The nanobody covers a patch of helices, strands and loops on MJ0105, an uncharacterized protein from Methanocaldococcus jannaschii. On this surface, hydrophobic side chains lie among acidic and basic ones.

Target: MDTTRPLSWDFQSQLMSNLKILYCLNMLKLSNWYFGGIMKVYGLFGINENAINDFIENHIKTFTIINALNLETVKNLKEGDLVFITSTLREDLRNGTEGILGRVINVSLVPQMINGFEEKEIIAGRVQLEMLGFAKCVKYESIHVEITFRMY

Starting nanobody: EVQLVESGGGVVQPGGSLRLSCAASGFELWEYRMAWYRQAAGIERELIASIVLSTIKKYVDSVKGRFTISRDNSENTMYLQMNSLRAEDTGLYYCARLGDGKDTVEYWGQGTLVTVSS

Numbering is sequential along each chain, with no antibody scheme applied. All structures and outcomes here are a prediction model's reading of the interface, not laboratory measurements. Each round makes substitutions in the parent, the best design so far, and is judged against it.

## Round 1

What does W30Q/Y32E/K58Y do to the starting nanobody?

Result: It is predicted to be very harmful. In the parent's CDR1, W30 lies against target F134, A135, K136 and F149, and Y32 against target R150, while K58 in CDR2 only grazes the surface. The variant cannot be placed reliably. Losing two aromatic contacts is a plausible cause, but no substitution is isolated.

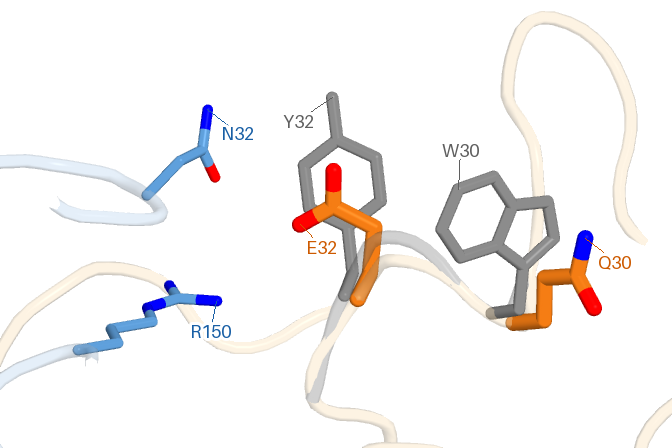
W30Q/Y32E near target N32 and R150, with the binders overlaid, old side chains gray, new ones orange and target residues blue. Throughout, dashed lines are the polar contacts of just the one model drawn; the text follows the consensus of the predictions, so the two can differ.

## Round 2

How does W30Y/T55L/D100R fare?

Result: It comes out far behind in the prediction, with no dependable binding geometry. It shrinks the ring at binder position 30, removes the hydroxyl of T55 near target E49 and S87, and reverses the charge of CDR3's D100 beside target H59 and Y152. Any of these could contribute.

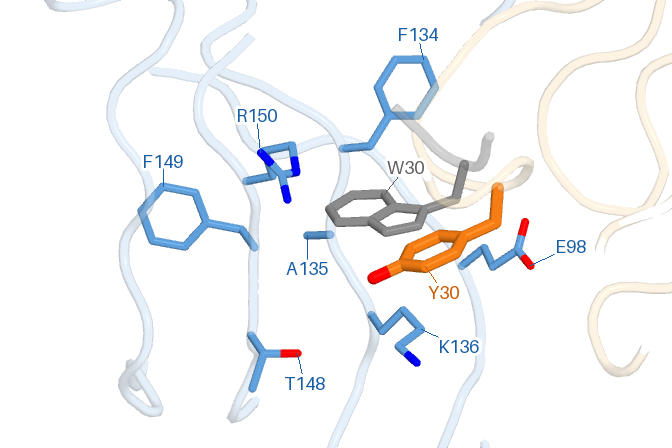
W30Y with target residues including F134, A135 and K136.

## Round 3

What follows from W30Q/Y32Q/S54Y?

Result: The predicted effect is strongly negative, and the binder's placement becomes uncertain. Two CDR1 rings disappear, and a bulky one replaces S54, whose backbone hydrogen-bonds to target E98. All three rounds so far replace W30, which suggests that it matters without proving it.

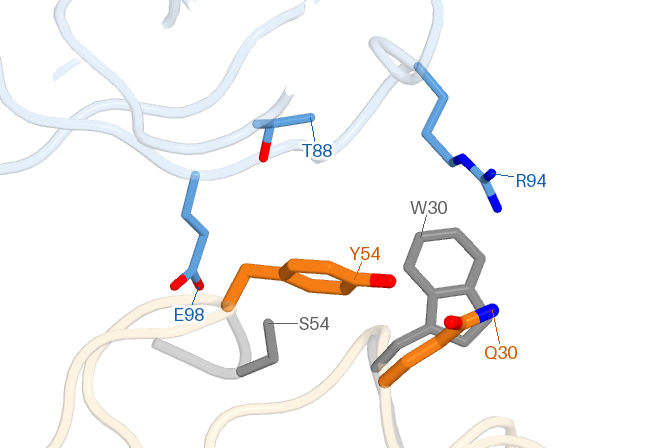
W30Q/S54Y near target T88, R94 and E98, with the binders overlaid.

## Round 4

What is the effect of Y32N/K58N/D100L?

Result: It is predicted to be harmless but brings no gain, so the parent stays. Binder N32 gives up the tyrosine's contact with target R150, and position 58 remains peripheral. L100 keeps the contacts with target H59 and Y152 and adds a backbone hydrogen bond to H59. The Y32 ring appears dispensable in this combination.

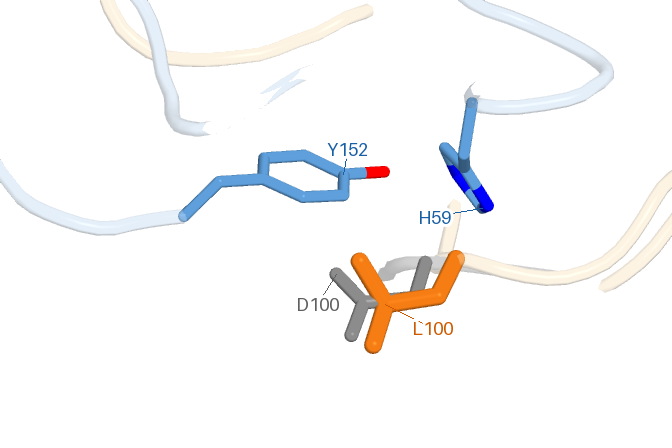
D100L beside target H59 and Y152.

## Round 5

How does E31Q/D100L/G101R compare?

Result: It comes out about level in the prediction and is not kept. Binder Q31 adds a backbone hydrogen bond to target R150, and L100 makes such bonds to target H59 and Y152. R101 reaches target R5, where the glycine had no stable partner. Bringing two positive charges together may offset the new bonds.

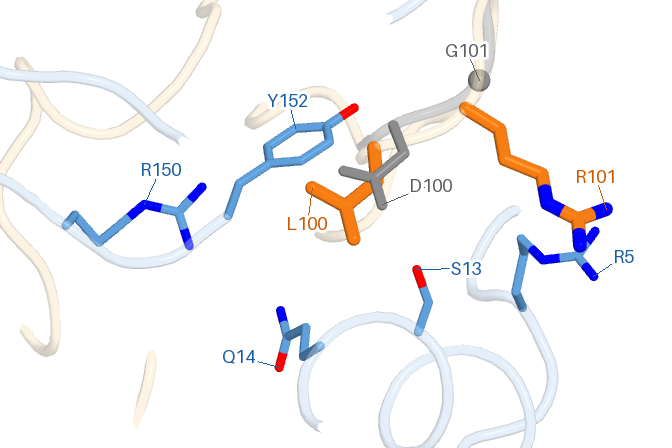
D100L/G101R near target R5, R150 and Y152, with the binders overlaid.

## Round 6

What happens with E31T/S54E/D100L?

Result: It slightly outperforms the parent in silico and takes its place. Binder T31 still rests on target R150, and L100 on target H59 and Y152. In CDR2, E54 keeps the backbone bond to target E98, adds further contact with it, and forms a salt bridge with target R94. That pairing suits an acidic side chain, but the gain cannot be assigned to one substitution.

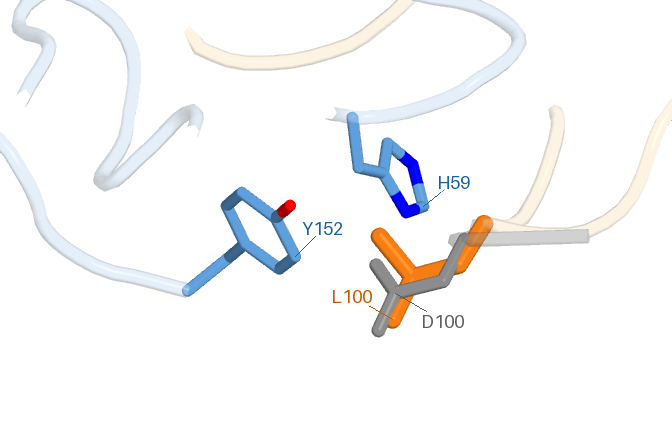
D100L with target H59 and Y152.

## Round 7

What does R33D do on its own?

Result: It is predicted to destabilize the complex greatly and is dropped. In the parent, this CDR1 arginine leans on target I56; with aspartate, no trustworthy arrangement emerges. The shorter side chain probably loses that contact, and its negative charge may be unwelcome near target E57.

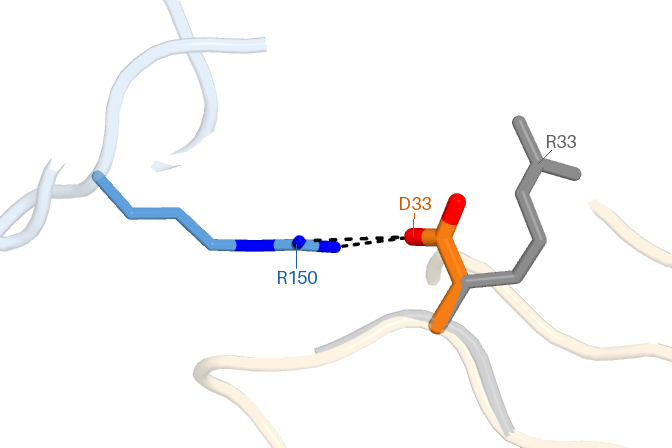
R33D and target R150, with the binders overlaid.

## Round 8

Where does L29I/G99L/G101R land?

Result: It comes out ahead in the prediction and becomes the parent. Binder positions 29 and 99 have no consistent target contact before or after, so any effect of theirs may be on loop shape. R101 now lies against target H59, rather than R5 as in round 5. Elsewhere, binder T31 and L100 reach target F134, and R33 gains a salt bridge with target E57, while W30 loses target F149. The credit belongs to the set.

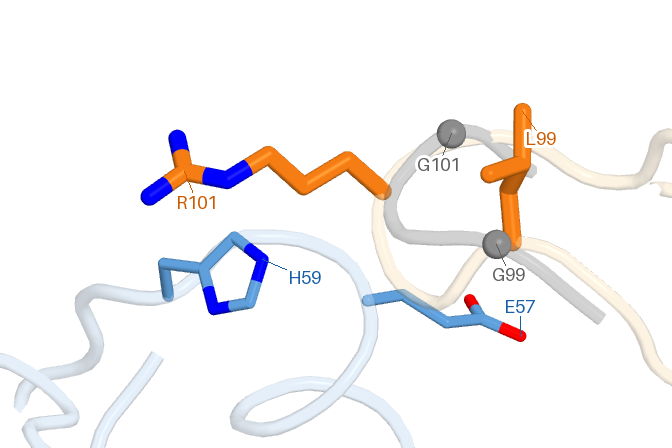
G99L/G101R with target E57 and H59.

## Round 9

What comes of W30D alone?

Result: It is predicted to be very harmful and is not kept. The binder's tryptophan spans target E98, F134, A135, K136 and R150. Aspartate forms a salt bridge with K136 but loses the other packing and puts negative charge near E98. Binder T31 also loses its packing against target F134 and R150. One charge pair apparently cannot replace a broad ring.

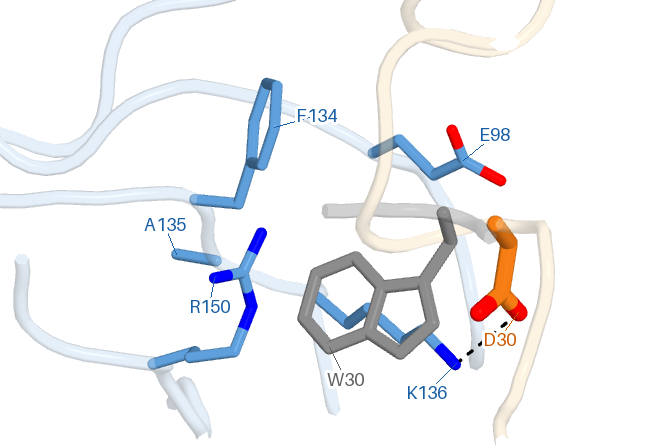
W30D among target E98, F134, A135, K136 and R150.

## Round 10

How does the complex respond to Y32W/V52I/R101N?

Result: The variant underperforms in silico, and the parent stands. Binder W32 reaches target T3 and T4, I52 keeps valine's contacts with target I56 and F134, and N101 touches target E57 instead of H59. Binder T55 loses a hydrogen bond to target E49. The new contacts may come at the expense of the existing fit, though the substitution responsible is unclear.

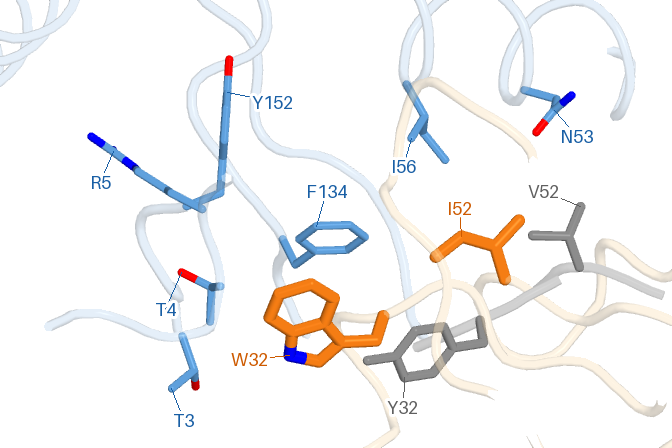
Y32W/V52I with target residues including T3, T4, I56 and F134.

## Round 11

What about E28F/T31K/L53Y?

Result: It falls far behind in the prediction and is discarded. Binder F28 loses glutamate's salt bridge with target R150, and K31 places a positive charge against that arginine. Y53 gains hydrogen bonds to target T86 and S87 but gives up leucine's contacts with target I100 and F134. Poorer charge matching and lost hydrophobic packing are both plausible causes.

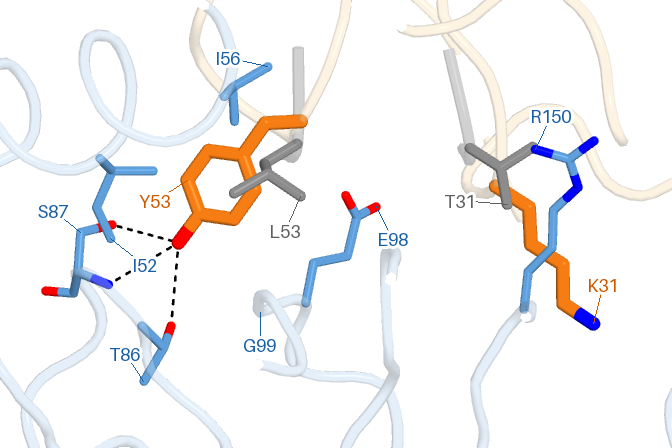
T31K/L53Y with target residues including I56, T86, S87 and R150.

## Round 12

What does the reversion E54S do?

Result: The predicted effect is neutral, and the parent keeps E54. Serine loses the salt bridge with target R94 but retains the backbone bond to target E98 and removes a like charge beside it. These changes may cancel, which cautions against crediting round 6 to the salt bridge.

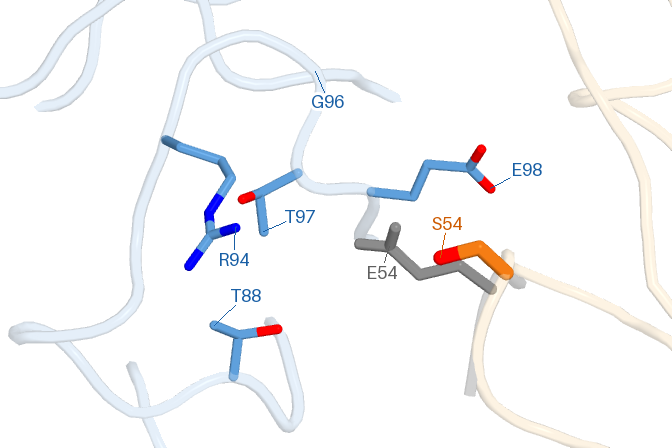
E54S with target residues including R94 and E98.

## Round 13

How does D103G fare?

Result: It is predicted to be slightly helpful and is carried forward. Neither residue at this CDR3 position makes lasting contact with the target, although binder K58 gains a hydrogen bond to target N50. Local contacts do not explain the gain.

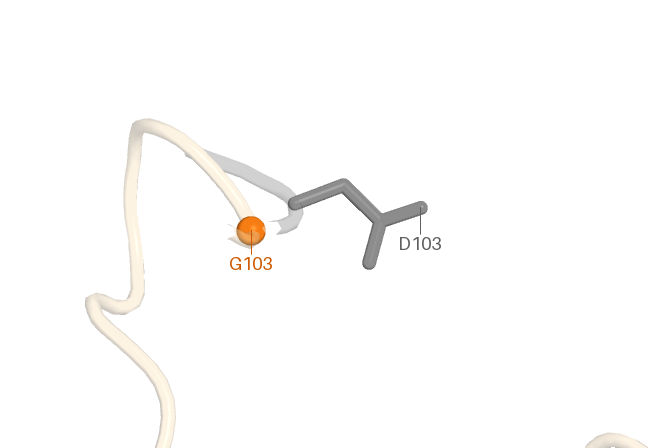
D103G, with no target residue near enough to draw.

## Round 14

What is the effect of Y32N/T104A?

Result: The predicted effect is slightly positive, and both substitutions are kept. Binder N32 leaves target Y152 and only brushes F134, while position 104 has no regular target partner either way. Binder R101 gains a hydrogen bond to target H59, but T31 and L53 each lose a contact, so the reason remains unclear.

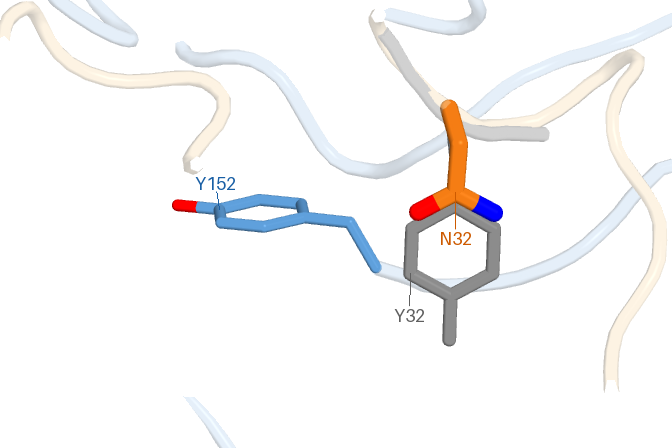
Y32N with target Y152.

## What the target wants

The best design is that of round 14. It carries L29I/E31T/Y32N/S54E/G99L/D100L/G101R/D103G/T104A and comes out far ahead of the start, with a confidently predicted interface.

Final nanobody: EVQLVESGGGVVQPGGSLRLSCAASGFEIWTNRMAWYRQAAGIERELIASIVLETIKKYVDSVKGRFTISRDNSENTMYLQMNSLRAEDTGLYYCARLLLRKGAVEYWGQGTLVTVSS

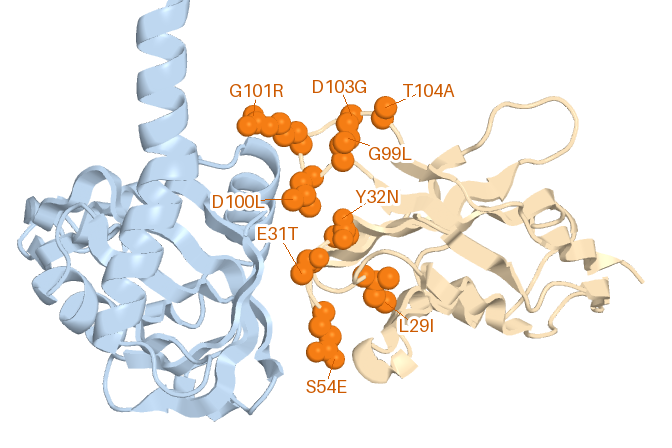
The final complex, with the target pale blue, the binder pale orange and side chains that differ from the start as orange spheres.

The predictions favor a hydrophobic center around target F134 and I56. Binder W30 supplies a broad ring over F134 and its neighbors, and the aliphatic V52, L53 and L100 each touch both central residues. Around them, the favored design offers polar partners: binder R33 to target N53 and E57, E28 to target R150, framework R71 and N73 to target E98, T55 to target E49 and S87, and R101 to target H59. Single substitutions support W30 and R33 most directly; the others rest on modelled contacts or combined changes.

Binder position 54 accepts serine or glutamate, and position 32 needs no ring. The predictions argue against aspartate at 30 or 33 and, less conclusively, against other replacements of W30 or trading the acid at 28 and the leucine at 53 for aromatic side chains.